# Refining a nanobody against a regulator of ribonuclease activity B domain

The starting design is a 120-residue nanobody lying across the strands of a gammaproteobacterial regulator of ribonuclease activity B domain-containing protein.

Target: MNRDLALFPQDNVGDALWQMMIDGDDLNQAREIEFSVIFPNEEAALKFGQLLLENNQKLSFCPYEGNDDFPWEITAYPFVGASYENISSYQNLLISSAEPLGGQYDGFYCAAV

Starting nanobody: QWQLVESGGGLVQAGGSLRLSCTASGFKRRFRGMAWYRQTAGNEREWVAFIRHDGITEYAKSVKGRFTISRDNAKNTVYLQMNSLKPEDTAVYYCATSESLMQPGSMDHWGQGTPVTVSS

A model of the two together, with the target as the first chain:
Amino acid sequence: MNRDLALFPQDNVGDALWQMMIDGDDLNQAREIEFSVIFPNEEAALKFGQLLLENNQKLSFCPYEGNDDFPWEITAYPFVGASYENISSYQNLLISSAEPLGGQYDGFYCAAV
Amino acid sequence: QWQLVESGGGLVQAGGSLRLSCTASGFKRRFRGMAWYRQTAGNEREWVAFIRHDGITEYAKSVKGRFTISRDNAKNTVYLQMNSLKPEDTAVYYCATSESLMQPGSMDHWGQGTPVTVSS
């Protein structure tokens, strides 16, 4: 099977999705995808969480022990298909929304369906 | 300076078992996930198994049901129990990890590898 670089660009997102596809995942099927954003203080995380709630986005908020400089985590759980465009555009939206609050995008996880 | 050190590789007959270990040291952050990959000469690295910090695991189809990934957080170590080994499992096995939330297939840090040979 040849990799279509238009659908699976050679970057972190494209590589992840390509691996899921060759393992037999139906990437068109919508599922909750985890997107993590970490913050240097609780107030910034809560402001970001409020923005997500205002847009009806399911989220979780918790302490994060993986990075002492960013001890607060908001995880967003959009319910979408696992396409390159969906993941990369949501990633970019989170980056642009978090940066004014001092937040840092910290990756995504997409469970196989 | 951080290190990822694999161990437990060796020579085993088909149908046998091996247990690989990967120990992380010198990292400032705790990892969100750790994975095993393998590579044969002239080929790209192939993902084998993945474990998240919260215990979620995933396996490549070629090893599912035969291999088990696990972790010991107290020892900062991840294991790959390889059962029912086949000659096609012969490869250099690498552990890999990421500081950010990541999928299998996209890792930031790599060990140097431990060779496994499965003879027929």

All structures and binding outcomes here are predictions, with no measurements behind them. Numbering is sequential along each chain.

In CDR3, binder L101 pairs its backbone with target D106 and F108. From CDR1 and CDR2, binder R29, R32 and R52 reach acidic side chains, while framework W47 rests against target Q19 and D23. Each mutant is made from and compared with the parent sequence, the best design so far.

## Mutant 1: R32S + R52Y + S100R + L101G

Binder R32 forms salt bridges with target E73 and D106, and R52 with target E34; S100 and L101 lie against the strands. With these replacements, predicted affinity falls sharply. No reliable pose emerges, but lost charge pairing and leucine packing are plausible causes.

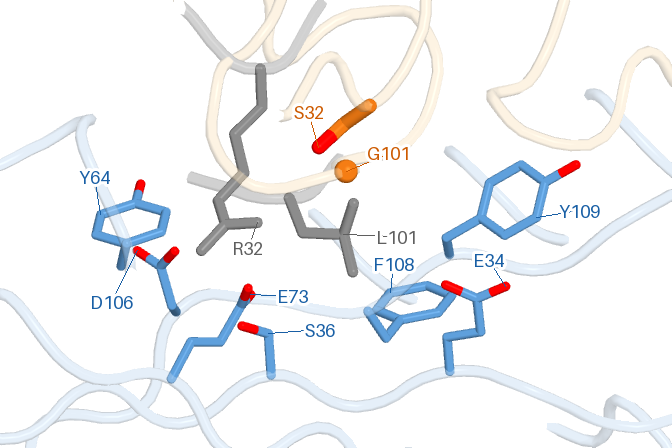
L101G and R32S near target E34, E73, D106 and F108, with old side chains gray, new ones orange and target residues blue. Dashes in these pictures mark polar contacts in a single prediction; some don't hold up in repeat predictions, and the text doesn't count them.

## Mutant 2: E58V + S100K + M102R

Binder E58 hydrogen-bonds to target Y109, S100 contacts target D106, and M102 grazes target N12. The mutant is likely a better binder and becomes the parent sequence. R102 gains a hydrogen bond to target N12, K100 still meets target D106, and V58 loses its bond. Added positive charge may suit this acidic surface, though no replacement can be credited alone.

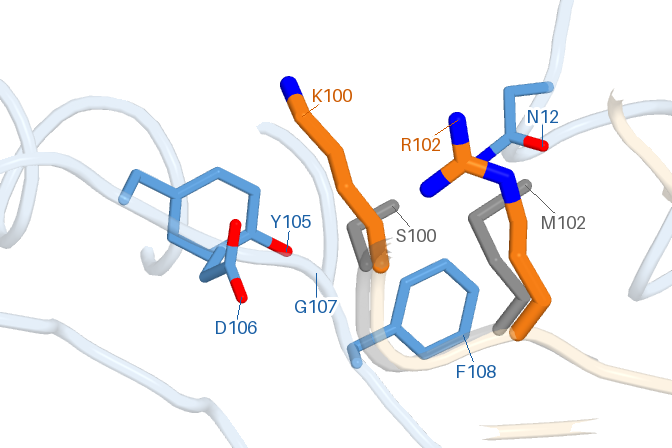
M102R and S100K near target N12 and D106.

## Mutant 3: R29N + K100H + Q103L + P104S

Binder R29 and K100 contact target D106, Q103 hydrogen-bonds to the target C110 backbone, and P104 brushes target Q19. Swap in these replacements and the binder is predicted to end up far weaker. Its placement is uncertain, but asparagine cannot keep R29's salt bridge, nor leucine a side-chain hydrogen bond.

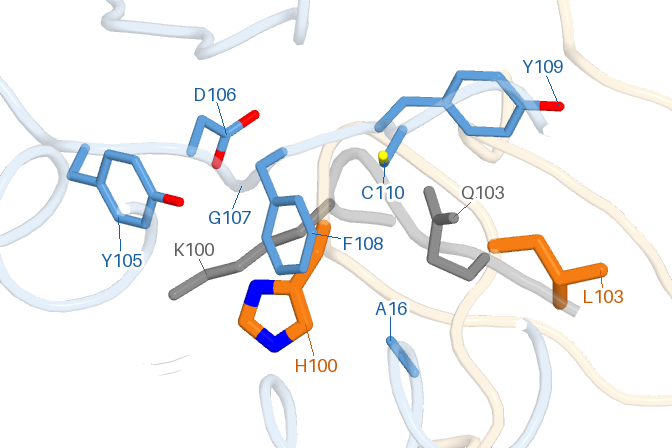
Q103L and K100H, overlaid on the parent pose, near target D106 and C110.

## Mutant 4: Q103N

Binder Q103 nestles against target A16, Y109 and C110. The Q103N mutant's computed binding is stronger than that of the parent sequence, which it replaces. Asparagine keeps those contacts, including the hydrogen bond, so the shorter amide may do the same job with less flexibility to lose.

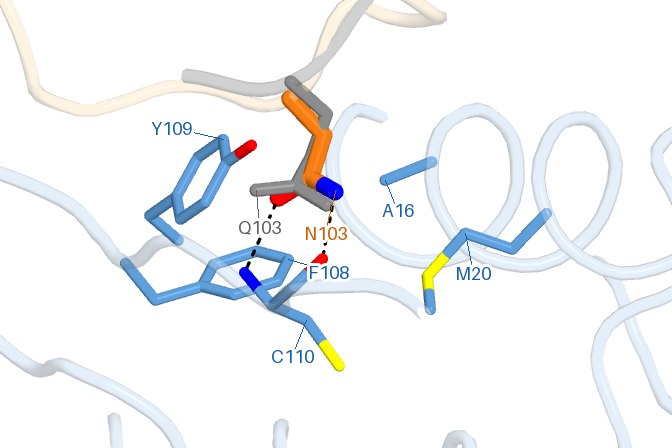
Q103N near target A16, Y109 and C110.

## Mutant 5: R52S + V58T + R102S + S106N

Binder R52 pairs with target E34, V58 grazes target Y109, and R102 and S106 meet target N12. With these replacements in place, the modelled binder greatly underperforms the parent sequence. No dependable pose is found; removing two arginines may weaken attraction to the acidic site.

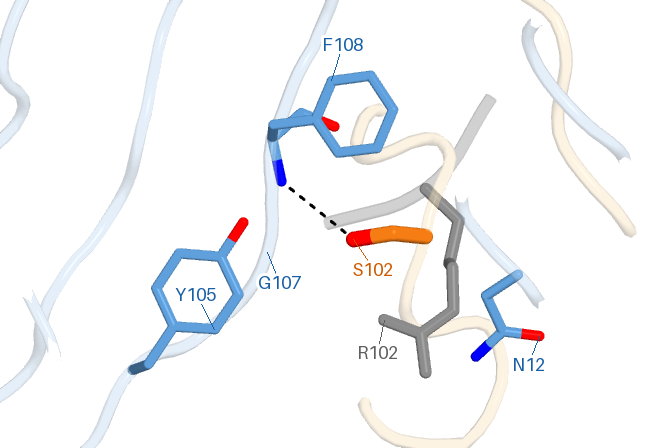
R102S near target N12 and F108.

## Mutant 6: S106L

Binder S106 hydrogen-bonds to target N12. Were the binder to take on S106L, the expected result would be weaker binding. Leucine still touches target N12 but loses the bond, and binder F50 and R102 lose packing contacts. A small polar side chain seems to fit better.

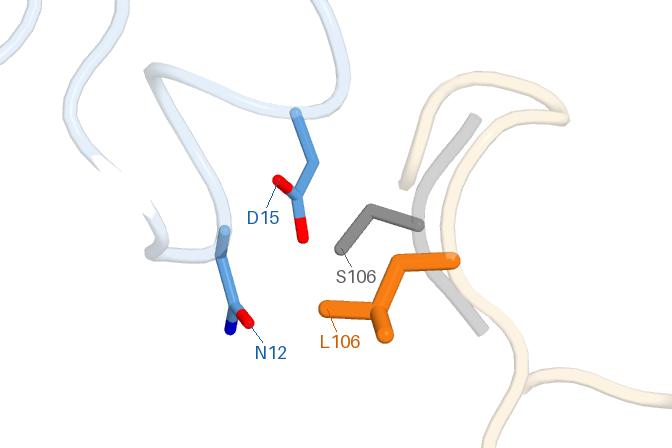
S106L near target N12 and D15.

## Mutant 7: R32K + L101E + S106G

Binder R32 bridges target E73 and D106, L101 lies against target F108 and Y109, and S106 bonds to target N12. Predicted affinity drops steeply with these replacements. The binder shifts: K32 retains only target D106, and E101 turns to target N12. A carboxylate probably suits leucine's aromatic and acidic surroundings poorly.

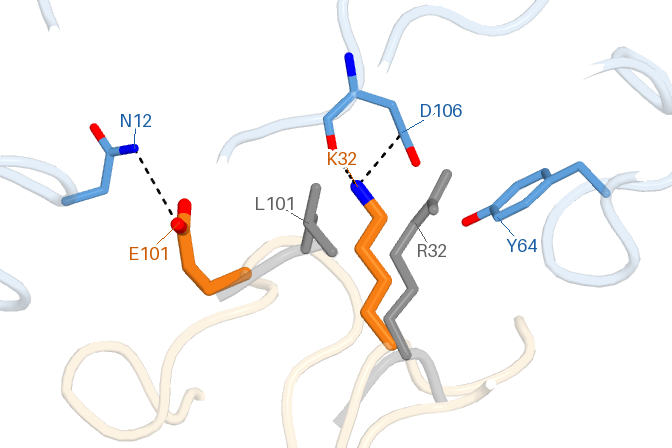
L101E and R32K near target N12, Y64 and D106, with the parent overlaid on the new pose.

## Mutant 8: R29K + R30N + L101S + G105N

Binder R29 and R30 hold the target's Y64–N67 loop, L101 grips the strands, and G105 skims target Q19. This is likely a much poorer binder than the parent sequence. In a shifted pose, N105 meets target Q19, but K29 and N30 scarcely reach the loop and S101 has no lasting contact. Loosening both anchors probably outweighs the gain.

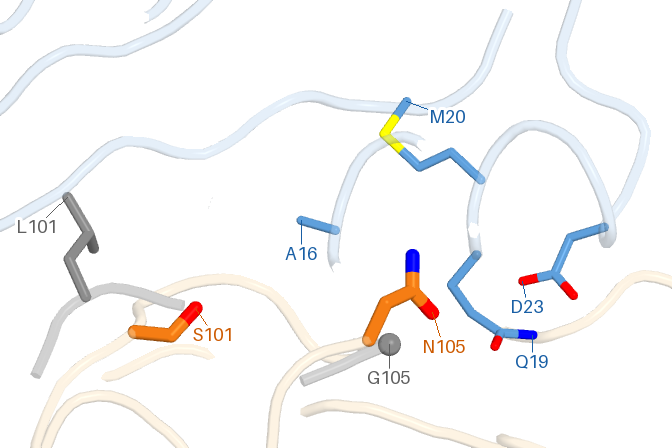
L101S and G105N near target A16 and Q19, with the parent overlaid on the new pose.

## Mutant 9: R52L + N103I + G105H

Binder R52 pairs with target E34, N103 bonds to target C110, and G105 lies near target D15. Make these replacements and the binder comes out far weaker in prediction. Its position is unresolved, but hydrophobic side chains at 52 and 103 cannot reproduce those polar interactions.

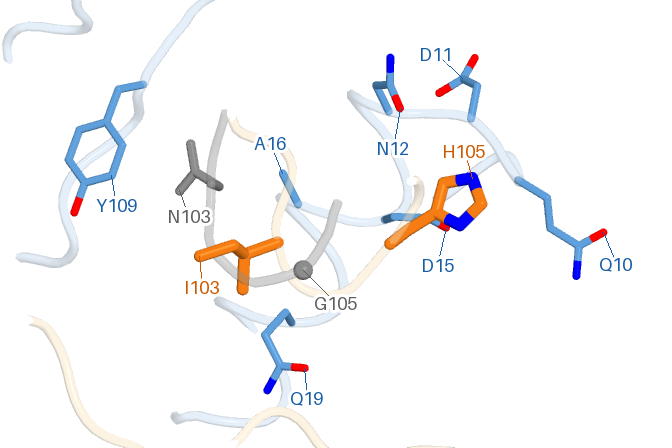
N103I and G105H, overlaid on the parent pose, near target D15, A16 and Q19.

## Mutant 10: I56L

Binder I56 has no persistent target contact. The I56L mutant's predicted binding is on par with that of the parent sequence, which is retained. Leucine reaches target Y109, but this extra packing apparently adds little.

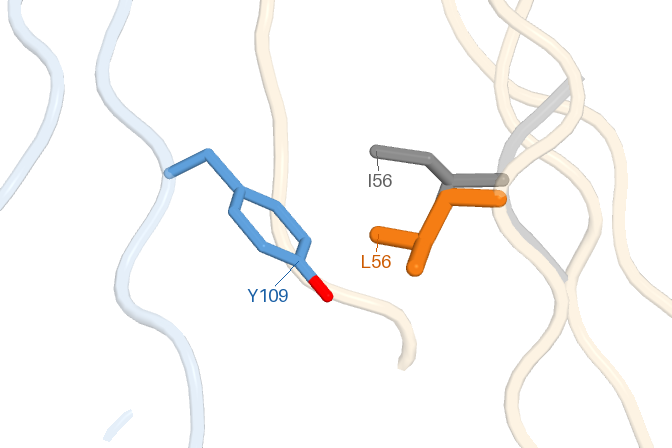
I56L near target Y109.

## Mutant 11: F31P + M34T + T57I + E99L

Binder F31, M34 and T57 make no sustained contact, and E99 only grazes target Y64 and D106. With these replacements, the modelled binder appears to outbind the parent sequence and takes its place. The new residues hardly engage the target; binder W47 gains a hydrogen bond to target D23, while R32 loses one to target Y64. Contacts do not clearly explain the gain, though altered loop shape or reduced charge repulsion could contribute.

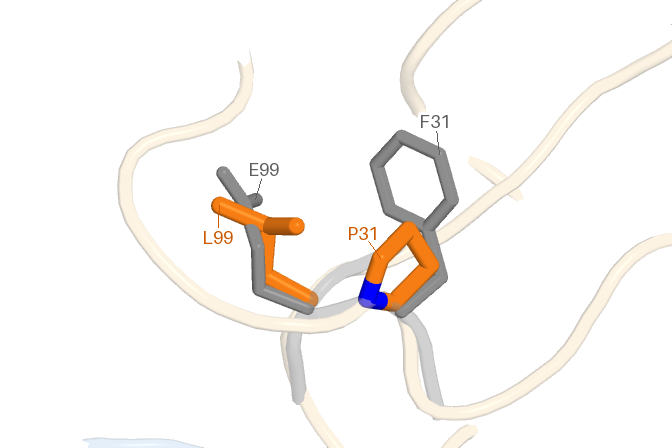
E99L and F31P, with no target residue close enough to draw.

## Mutant 12: G105A

Binder G105 lightly touches target D15 and Q19. Were it to become alanine, predicted binding would be about the same, so the parent sequence stays. A105 packs against target Q19, and hydrogen bonds gained and lost elsewhere may offset one another.

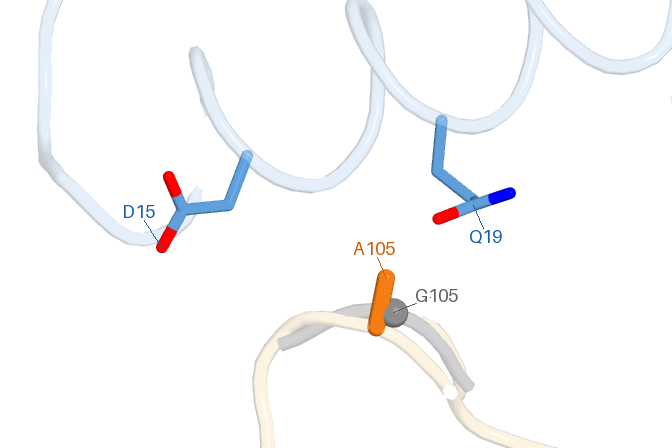
G105A near target D15 and Q19.

## Mutant 13: R30N + R52I + I56F + L99I

Binder R30 lies against target E65 and G66, and R52 against target E34 and Y109; I56 and L99 make only glancing contacts. These replacements send computed affinity far down. No trustworthy pose results, but losing R52's salt bridge is a possible cause.

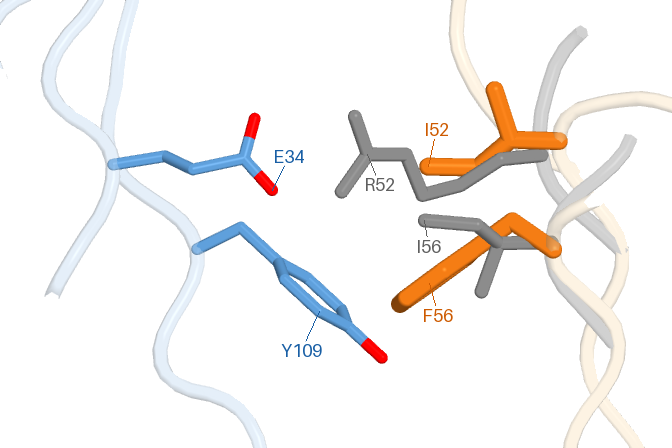
R52I and I56F, overlaid on the parent pose, near target E34 and Y109.

## Mutant 14: R30Y + R32K + N103I

Binder R30 pairs its backbone with target G66, R32 engages target S36, E73 and D106, and N103 bonds to target C110. The mutant is expected to bind far more poorly than the parent sequence, and cannot be placed reliably. Lysine keeps the charge but may miss arginine's spread of hydrogen bonds, while isoleucine lacks the amide.

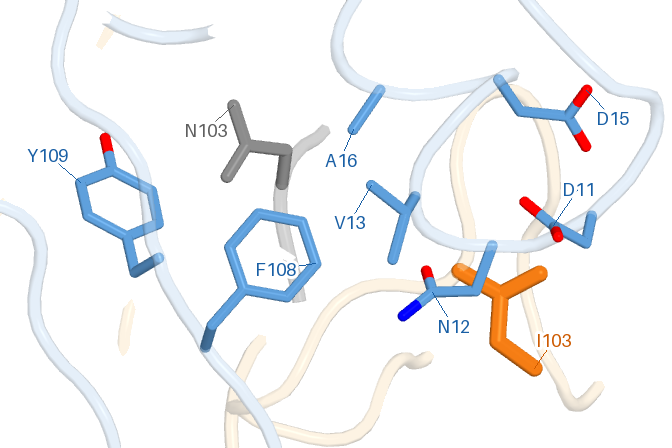
N103I, overlaid on the parent pose, near target A16, F108 and Y109.

## Mutant 15: R32Q + K100R + L101I

Binder R32, K100 and L101 all meet target D106. Swap in these replacements and the predicted binder ends up much weaker. It docks differently: R100 takes over the salt bridges to target E73 and D106, Q32 moves to target Y109, and I101 toward target N12 and A16. Rebuilding those bridges from another loop apparently does not compensate.

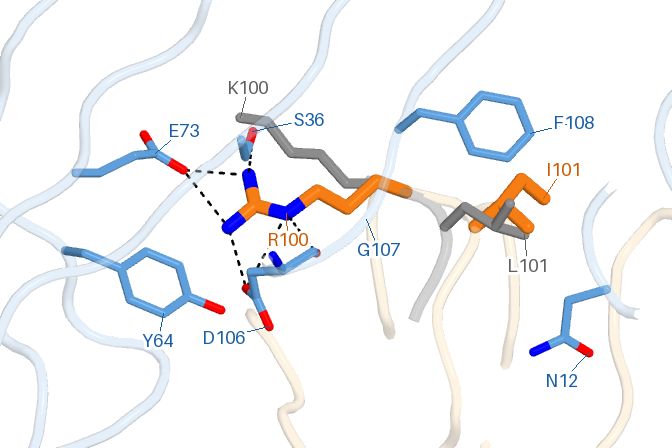
K100R and L101I near target N12, E73 and D106, with the parent overlaid on the new pose.

## Mutant 16: R52A + R102K + N103V

Binder R52, R102 and N103 contact target E34, N12 and C110, respectively. This mutant's computed binding is far weaker than that of the parent sequence. Its pose is uncertain, but the loss of a salt bridge and an amide may be responsible.

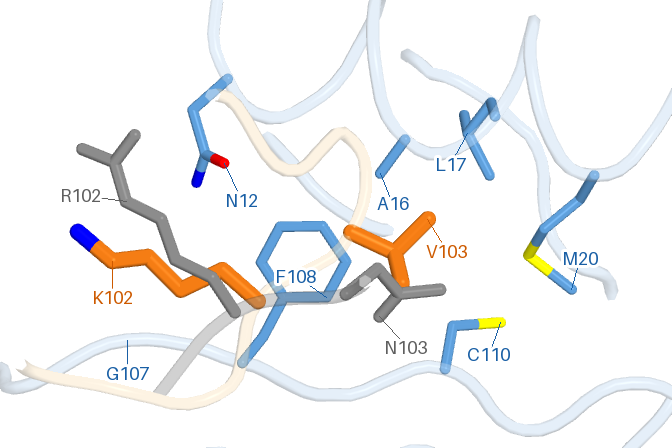
N103V and R102K, overlaid on the parent pose, near target N12, A16 and C110.

## Mutant 17: R29N + L99R + K100Y + R102Y

Binder R29 bonds to target Y64 and D106, L99 and K100 adjoin target D106, and R102 touches target N12. With these replacements, the modelled binder falls far short of the parent sequence. Y102 adds packing on target G107 and F108, but N29 loses the hydrogen bond and salt bridge. That loss, with reduced positive charge, may outweigh the added packing.

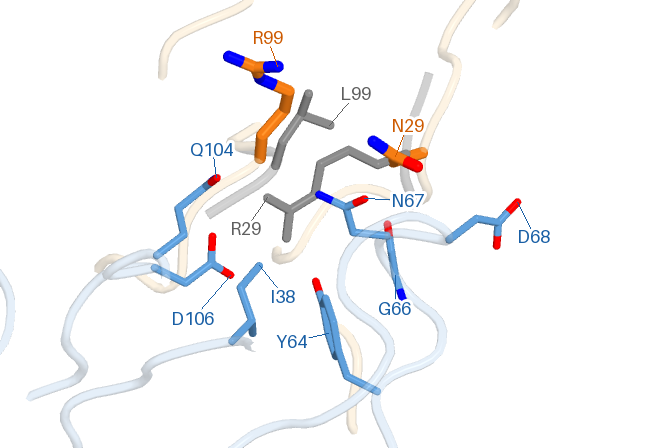
R29N and L99R near target Y64, N67 and D106.

## Mutant 18: R32Q + L99F + P104F

Binder R32 pairs with target E73 and D106, while L99 and P104 brush target D106 and Y109, respectively. Were the binder to take these replacements, a large loss of binding would be expected. No clear pose is obtained; glutamine cannot form the salt bridges, and the phenylalanines might crowd the interface.

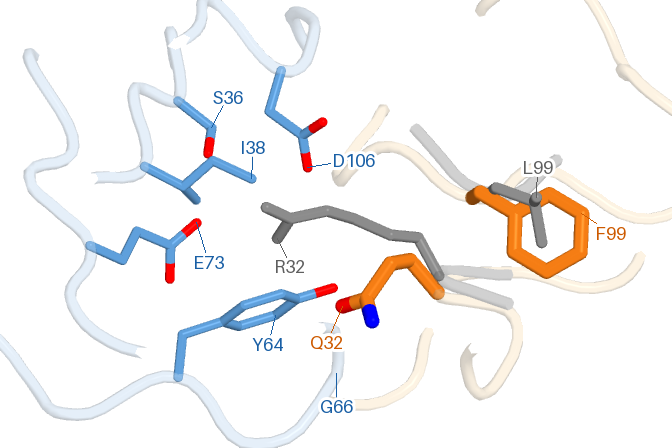
R32Q and L99F, overlaid on the parent pose, near target Y64, E73 and D106.

## The resulting design

Mutant 11 is the best design, predicted to bind far better than the start, with a confidently modelled interface. It carries F31P + M34T + T57I + E58V + E99L + S100K + M102R + Q103N.

Final nanobody: QWQLVESGGGLVQAGGSLRLSCTASGFKRRPRGTAWYRQTAGNEREWVAFIRHDGIIVYAKSVKGRFTISRDNAKNTVYLQMNSLKPEDTAVYYCATSLKLRNPGSMDHWGQGTPVTVSS

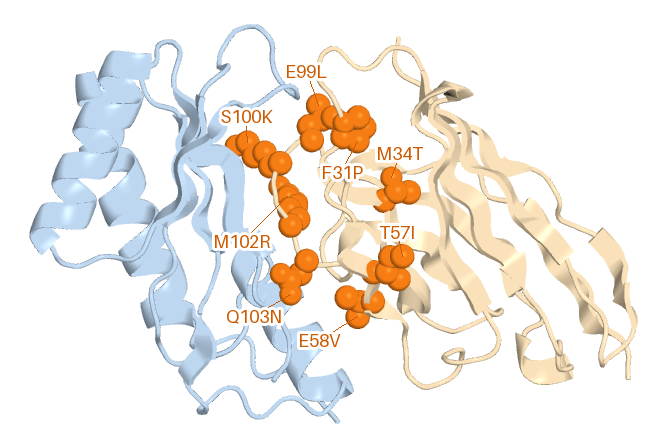
The final complex, with the target pale blue, the binder pale orange and side chains that differ from the start as orange spheres.

## What this target wants

The predictions favor arginines facing the target's acids: binder R29 at target D106, R32 at target E73 and D106, and R52 at target E34. They also favor leucine at binder 101, packed against target F108 and Y109 with its backbone paired to the strand. Every mutant altering one of these positions fares far worse, although each carries other replacements too.

Single replacements give firmer guidance. Binder 103 prefers the short amide of asparagine beside target C110, and binder 106 prefers serine to leucine. Extra packing from L56 or A105 brings no clear benefit, while K100 and R102 are supported only as part of a group.

The changes to avoid are stripping or relocating the interface arginines, making position 101 tiny or polar, and putting hydrophobic side chains at position 103.